# Editing a minibinder against a THUMP-like domain

The target is a THUMP-like domain-containing protein from Actinomycetes.

Target sequence: MAQREARLPWARRFVVTEAMPFNVKRLRAALRDRGVGRLTVKKRGVSIEPDQLRRQLRLKGDASATCVLTRAGSTQVALLVSGP

Starting binder: DLADFNFRFTRLVIYIADNGKVVRFDEATPTVTPTSSGPPSAETVRLILRIIIDALALLADDDDD

Here is the predicted structure of the unmutated complex.
């Protein structure tokens, strides 16, 4: 369980910057505000197509990020994660 | 209700082990502010963190390397 401190070599490190309900307009604004032009999309439990989503986002910039799309009950959630 | 939230973190760092369990997370002093209705309850914050942790555990489990 996550009740003890652990050293990093056996754990993956994620920096979470935003959590929002999935909405293309909100996601685009957040990514553009951060200068993200390269987006990796990971998904579980949602039917969103990553290539179509990247087209709708029309990203501009030199930064990279990962978007995790998941479901919490009936709500689709978008999570922005900075890469290494 | 989760349908209308937007949480922005100054720094939220989560460490997840190979088995998908969170082994540590660091919260910087969060300036987490919902966009619409004032500060969320402590229970709402914990629910959002649970959703984040569960999503990252799936990512760590699926994305080996």
């Amino acid at each position: 369980m996550a009740q003890r401190e652990a050293r990093l070599p056996w754990a993956r490190r994620f920096v979470v910057t935003e959590a929002m309900p999935f909405n293309v307009k909100r996601l685009r604004a957040a990514l553009r505000d951060r200068g993200v032009g390269r987006l990796t999309v990971k998904k579980r439990g949602v039917s969103i197509e990553p290539d179509q989503l990247r087209r709708q986002l029309r990203l501009k910039g030199d930064a990279s990020a990962t978007c995790v799309l998941t479901r919490a009950g009936s709500t689709q959630v978008a999570l922005l994660v900075s890469g290494p | 209700d989760l349908a209308d939230f937007n949480f922005r973190f100054t720094r939220l760092v989560i460490y997840i082990a190979d088995n998908g369990k969170v082994v540590r997370f660091d919260e910087a002093t969060p300036t987490v502010t919902p966009t619409s209705s004032g500060p969320p309850s402590a229970e709402t914050v914990r629910l959002i963190l649970r959703i984040i942790i569960d999503a990252l555990a799936l990512l760590a489990d699926d994305d080996d390397d």

Every structure and outcome here is a computed prediction, with no lab measurement behind it.

## Arg24Val and Ala55Leu

The binder's Arg24 has no lasting target contact, while its helix residue Ala55 rests against target Thr70. This mutant gives a predicted loss of affinity and cannot be placed reliably on the target. Leucine may be too bulky where alanine fits, though the edits are not tested separately.

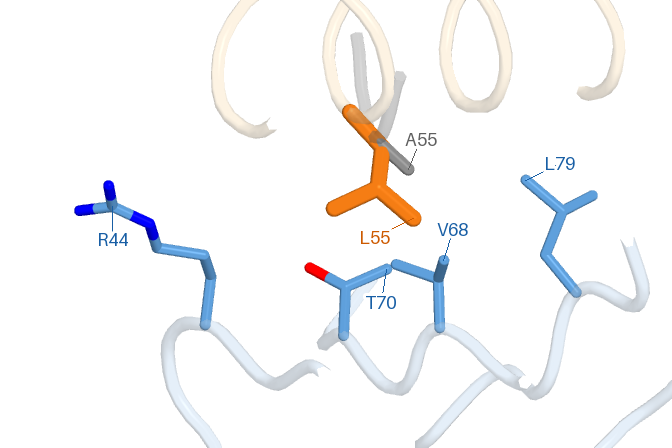
Ala55Leu near target Arg44, Val68, Thr70 and Leu79, with the old side chain gray, the new one orange and target residues blue. These views use one predicted model apiece and draw its polar contacts as dashes; some don't hold up in repeat predictions, and the text doesn't count them.

## Arg8Tyr, Phe9Ile and Leu59Asn

Binder Arg8 forms salt bridges with target Glu18 and Asp33. Phe9 lies along target Val16, Thr17 and Glu18, and Leu59 touches target Phe14, Lys42 and Val68. The edits appear to impair binding, leaving the binder's position uncertain. Losing charge pairing and hydrophobic surface together is a plausible cause.

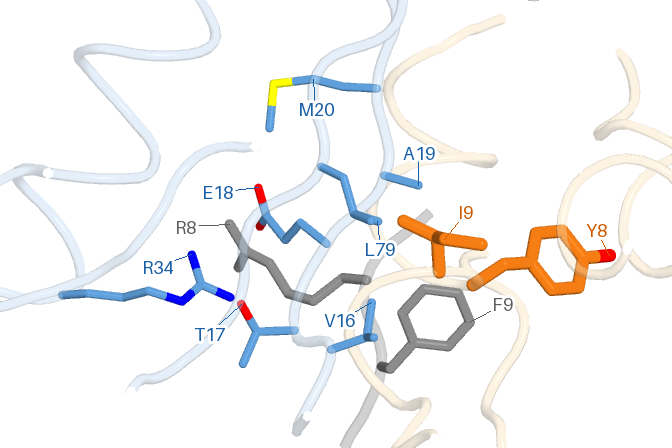
Phe9Ile and Arg8Tyr, overlaid on the earlier pose, near target Val16, Thr17, Glu18 and Arg34.

## Arg8Lys, Val13Thr and Asp18Glu

Besides Arg8 and its salt bridges, this mutant changes binder Val13, which touches target Arg13 and Val15, and Asp18, which grazes target Trp10. Per the model, affinity probably stays about the same, so the starting design remains the current lead.

Lys8 touches target Glu18 without the salt bridges, and Thr13 keeps only target Arg13. The binder's new Glu18 makes a backbone hydrogen bond with target Trp10, and its Leu2 reaches target Thr75. Gains and losses may cancel.

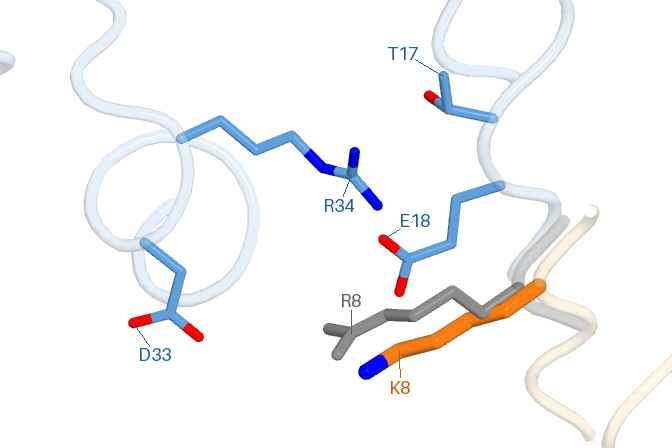
Arg8Lys beside target Thr17, Glu18, Asp33 and Arg34.

## Arg8Ile, Ile14Glu and Arg24Met

Binder Arg8 pairs with target acids, Ile14 bonds backbone to backbone with target Phe14, and Arg24 has no regular partner. With these edits, predicted affinity decreases and no dependable binding mode emerges. Glutamate can make the same backbone bonds, but it favors strands less than isoleucine and might unsettle this one.

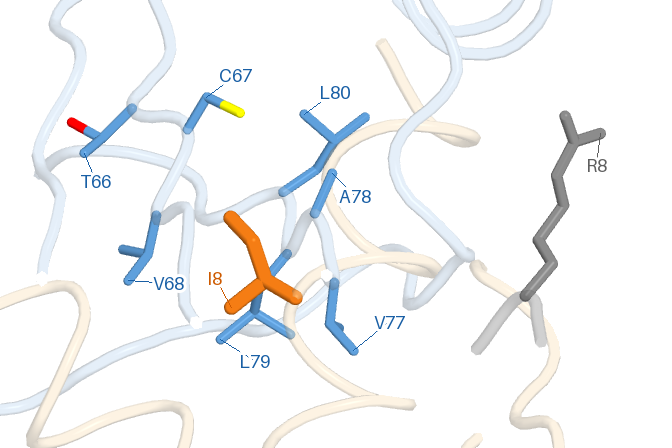
Arg8Ile, overlaid on the earlier pose, with target Val68, Val77 and Leu79 among the residues drawn.

## Phe5Met and Phe9Arg

Binder Phe5 covers target Ala19, Met20, Pro21 and Val77, while Phe9 lies along the target strand and hydrogen-bonds to its Thr17 through the backbone. The result is a predicted affinity loss, with no clear placement. Both rings disappear, and charged arginine seems the harsher replacement.

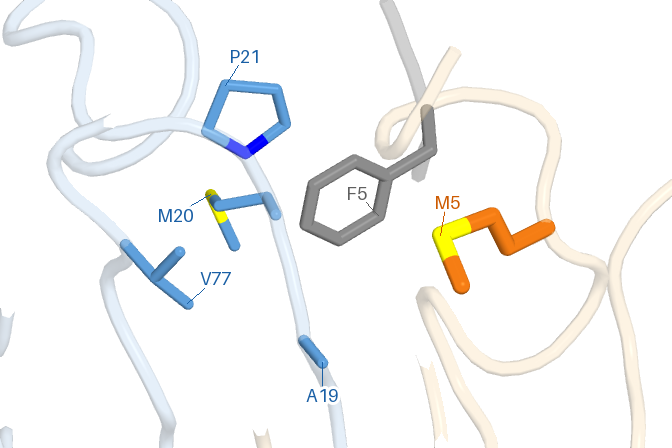
Phe5Met, overlaid on the earlier pose, near target Ala19, Met20, Pro21 and Val77.

## Tyr15Asp, Ile16Leu and Ala60Leu

Binder Tyr15 touches target Leu8 and Arg13. Ile16 bonds to the backbone of target Arg12 and touches target Phe14, and Ala60 only brushes those two. The edits appear to improve binding, and all carry forward into the current lead.

Asp15 forms a salt bridge with target Arg13, Leu16 preserves the old contacts, and Leu60 settles against target Arg12 and Phe14. Binder Val13 and Ala55 lose some contact, and its Arg24 now sits near the like-charged target Arg13. An acid suits this arginine-rich stretch and may help, but no edit is isolated.

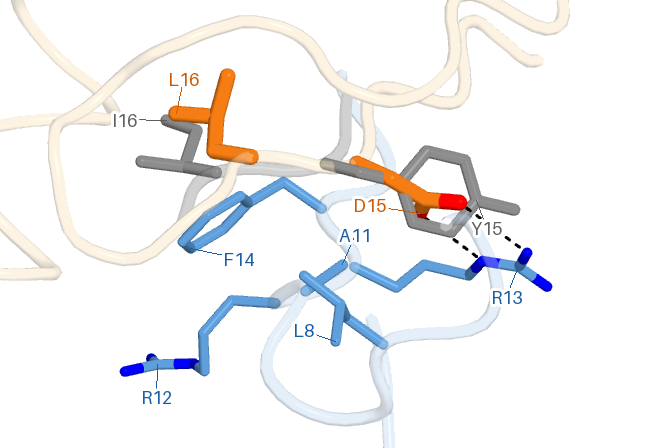
Tyr15Asp and Ile16Leu beside target Leu8, Arg12, Arg13 and Phe14.

## Phe7Met, Arg8Gln and Ile14Ala

Binder Phe7 and Ile14 make backbone hydrogen bonds with target Ala19 and Phe14, respectively, and Arg8 pairs with target Glu18. Per the model, this mutant probably lowers affinity sharply, and its pose is unresolved. It may weaken both pairing strands while also removing a salt bridge.

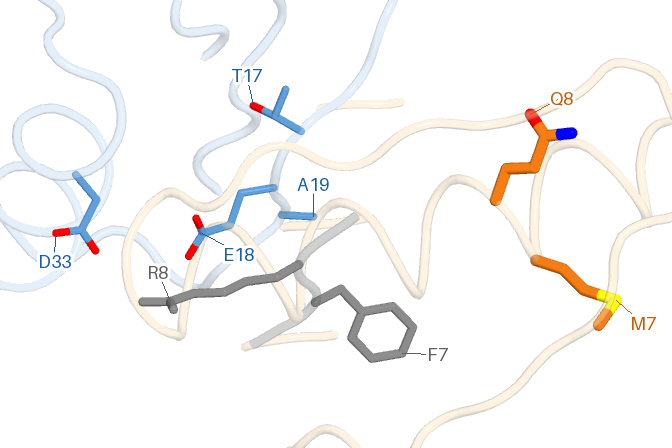
Arg8Gln and Phe7Met, overlaid on the earlier pose, near target Thr17, Glu18, Ala19 and Asp33.

## Phe7Leu and Leu56Ile

Binder Phe7 pairs with the backbone of target Ala19, and Leu56 nestles against target Phe14, Val16 and Leu79. After these edits, affinity is expected to decrease, and the binder has no convincing placement. Both swaps stay hydrophobic, which suggests that shape matters at one or both sites.

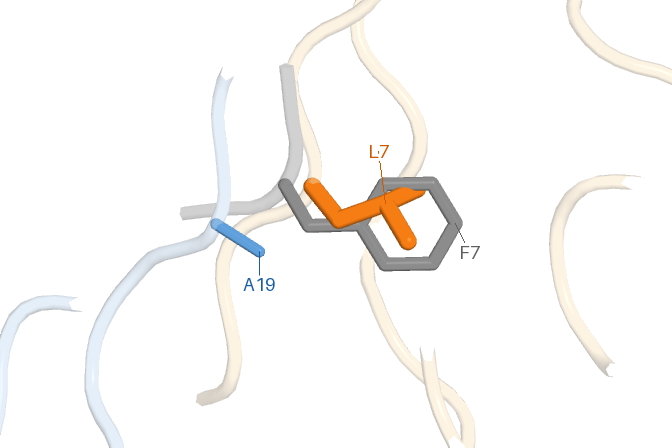
Phe7Leu beside target Ala19.

## Phe5Tyr, Asp63Glu and Asp65Asn

Binder Phe5 sits on target Ala19, Met20, Pro21 and Val77, while Asp63 and Asp65 have no persistent partners. The mutant brings a predicted gain in affinity and becomes the current lead.

Tyr5 only skims its patch, Glu63 makes a backbone hydrogen bond to target Lys42, and Asn65 stays free. Binder Ile48, Ala55 and Leu59 pick up target Ala19, Val68 and Thr66, respectively. A better-seated helix may outweigh the looser contact at position 5.

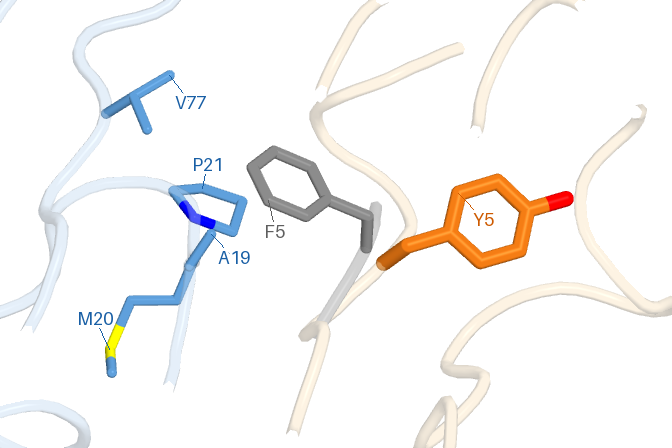
Phe5Tyr near target Ala19, Met20, Pro21 and Val77.

## Glu27Val and Asn65Gln

Neither binder Glu27, in the third strand, nor the terminal Asn65 holds on to the target. The edits appear to improve binding greatly, and both join the current lead.

The new residues make no steady contact either. Binder Ala55 trades target Val68 for Leu79, while Arg8 and Asp64 lose some packing, so the contacts do not explain the gain. Valine favors strands and might steady the binder's own fold.

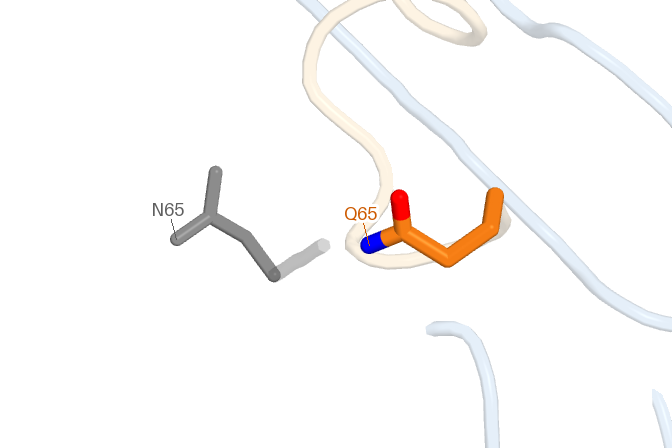
Asn65Gln, with the old binder overlaid on the new pose and no target residue near enough to draw.

## Thr35Leu, Ile51Val and Asp61Ser

Of these binder residues, only Ile51 consistently touches the target, at Ala72. Per the model, the edits probably cut affinity severely, leaving no trustworthy pose. Valine shortens a helix contact and suits helices less well, but the other edits may contribute.

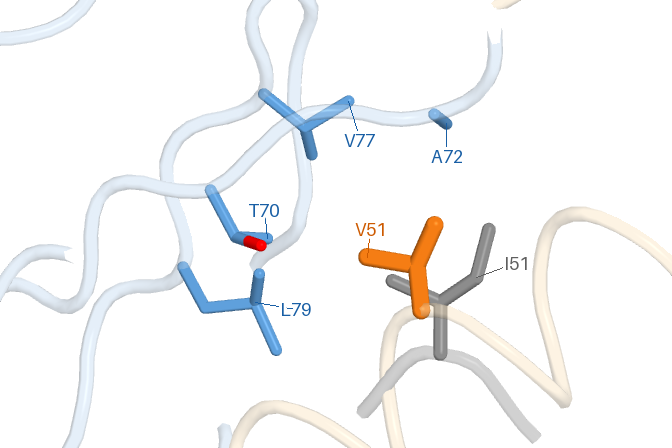
Ile51Val near target Thr70, Ala72, Val77 and Leu79.

## Arg8Phe, Ile52Thr and Leu59Tyr

Binder Arg8 pairs with target Glu18. Ile52 meets target Val16, Ala19 and Leu79, and Leu59 meets target Phe14, Lys42 and Val68. With this mutant, predicted affinity falls steeply and the docking becomes uncertain. Polar threonine and bulky tyrosine may fit the largely hydrophobic surface poorly, and phenylalanine cannot form the salt bridge.

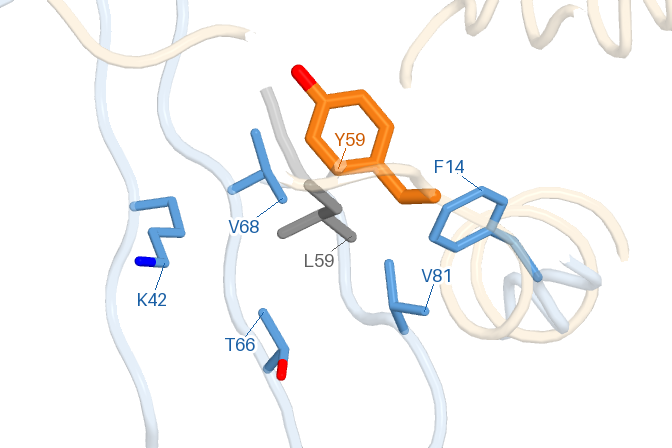
Leu59Tyr, overlaid on the earlier pose, near target Phe14, Lys42 and Val68.

## Asp4Asn, Leu60Gln and Asp62Gln

Binder Asp4 now has no stable partner, Leu60 touches target Arg12 and Phe14, and Asp62 forms a salt bridge with target Lys42. The outcome is a predicted affinity gain, making this mutant the current lead.

Asn4 stays free, Gln60 keeps only target Phe14, and Gln62 grazes target Lys42 and Lys43. Binder Ile52, Ala55 and Leu56 also shed some packing. These thinner contacts do not account for the improvement.

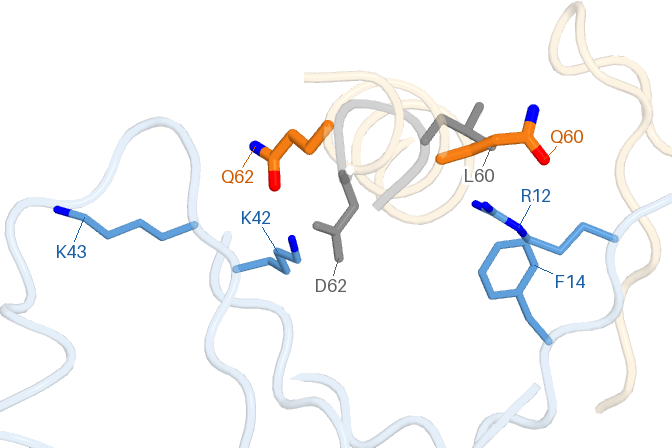
Leu60Gln and Asp62Gln near target Arg12, Phe14, Lys42 and Lys43.

## Thr35Leu and Gln60Leu

Binder Thr35 sits in a loop without a firm target contact, and Gln60 touches target Phe14. The edits appear to impair binding badly.

Leu35 reaches target Pro21 and Arg26, Leu60 regains target Arg12, and binder Arg8 lies against target Glu18 again. However, binder Asn6 loses its hydrogen bond and packing with target Arg26. Leu35 may displace that polar contact, a likelier culprit than a leucine that earlier leads carried at position 60.

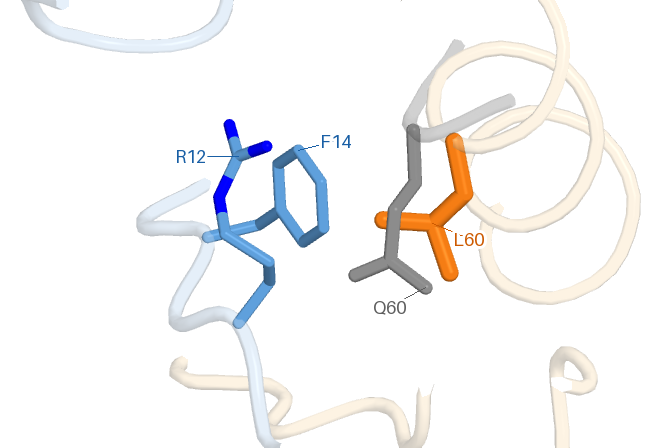
Gln60Leu beside target Arg12 and Phe14.

## Arg8Lys, Ile14Asn and Glu63Arg

Binder Arg8 pairs with target Glu18, Ile14 bonds to the backbone of target Phe14, and Glu63 now lacks a steady contact. Per the model, affinity probably drops heavily, and no reliable complex forms. Lys8 was tolerated in an earlier mutant, so suspicion falls on a strand weakened by Asn14 or on extra positive charge against a basic target.

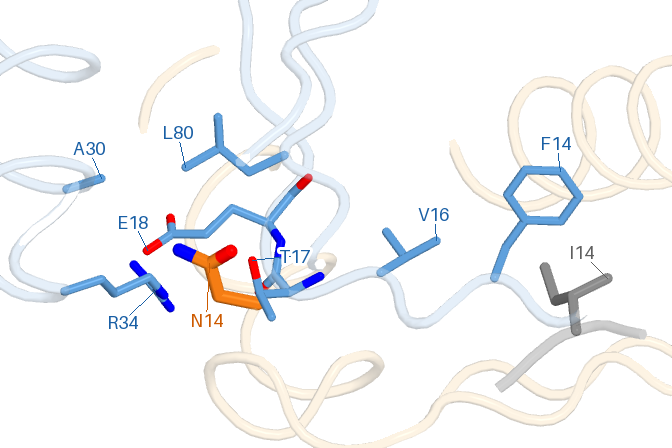
Ile14Asn, overlaid on the earlier pose, with target Phe14 and Val16 among the residues drawn.

## Asn6Val, Gln60Leu and Asp61Ser

Binder Asn6 touches target Met20 and hydrogen-bonds to target Arg26. Gln60 rests on target Phe14, and Asp61 is unpartnered. With these edits, affinity is expected to decrease.

Val6 touches both target residues but loses the hydrogen bond, Leu60 shifts to target Arg12, and Ser61 stays free. Both mutants that restore Leu60 also lose the bond to target Arg26, so the two effects cannot be separated.

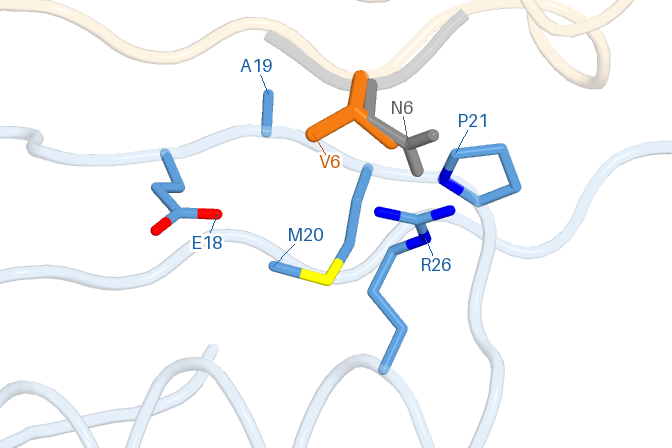
Asn6Val near target Met20, Pro21 and Arg26.

## Phe9Leu, Ala17Tyr and Gln60Tyr

Binder Phe9 runs along target Val16, Thr17 and Glu18, Ala17 brushes target Ala11, and Gln60 touches target Phe14. This mutant gives a large predicted loss of affinity, with no settled pose. Leucine may not fill the ring's space, or the new tyrosines may crowd the interface.

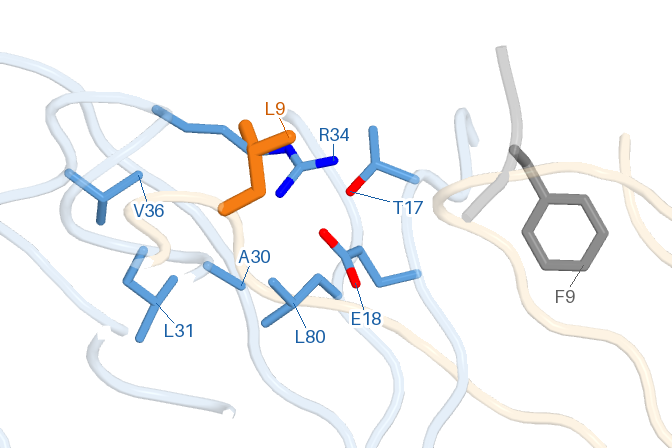
Phe9Leu, overlaid on the earlier pose, near target Thr17, Glu18, Leu31 and Arg34.

## What this target wants

The best design comes from the Asp4Asn, Leu60Gln and Asp62Gln mutant. It also carries Phe5Tyr, Tyr15Asp, Ile16Leu, Glu27Val, Asp63Glu and Asp65Gln, and is predicted to bind far better than the start, with a confidently modelled interface.

Final binder: DLANYNFRFTRLVIDLADNGKVVRFDVATPTVTPTSSGPPSAETVRLILRIIIDALALLQDQEDQ

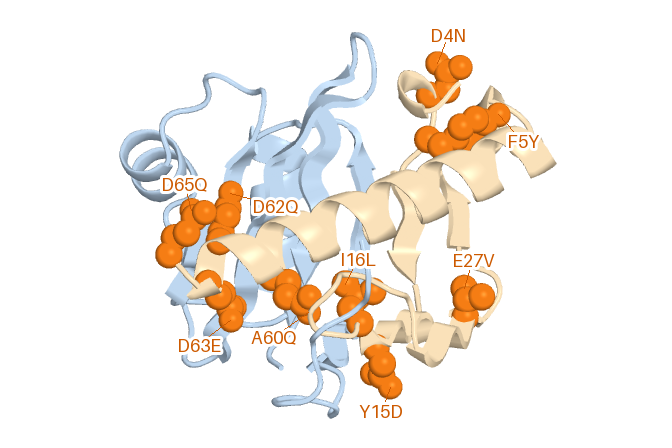
The final complex, with the target pale blue, the binder pale orange and side chains that differ from the start as orange spheres.

The predictions favor backbone pairing of binder Phe7, Phe9, Leu12, Ile14 and Leu16 with the target strand from Arg12 to Ala19. Aromatics at 7 and 9 and isoleucine at 14 look worth keeping, since every mutant replacing one fares worse, though always alongside other edits.

On the binder's helix, they favor aliphatic Ile48, Ile51, Ile52, Leu56 and Leu59, with a small Ala55, against a target surface that includes Phe14, Val16, Val68, Thr70, Ala72 and Leu79. Around this core, they favor matched polar partners: binder Asn6 with target Arg26, Arg8 with target Glu18, and Asp15 with target Arg13. The best design also has valine at 27 and glutamines at 60, 62 and 65, for reasons its contacts leave open.

The predictions argue against polar or oversized residues on the helix's hydrophobic face, weak strand formers at 14, and leucine at 35. Extra contacts alone do not guarantee better predicted binding.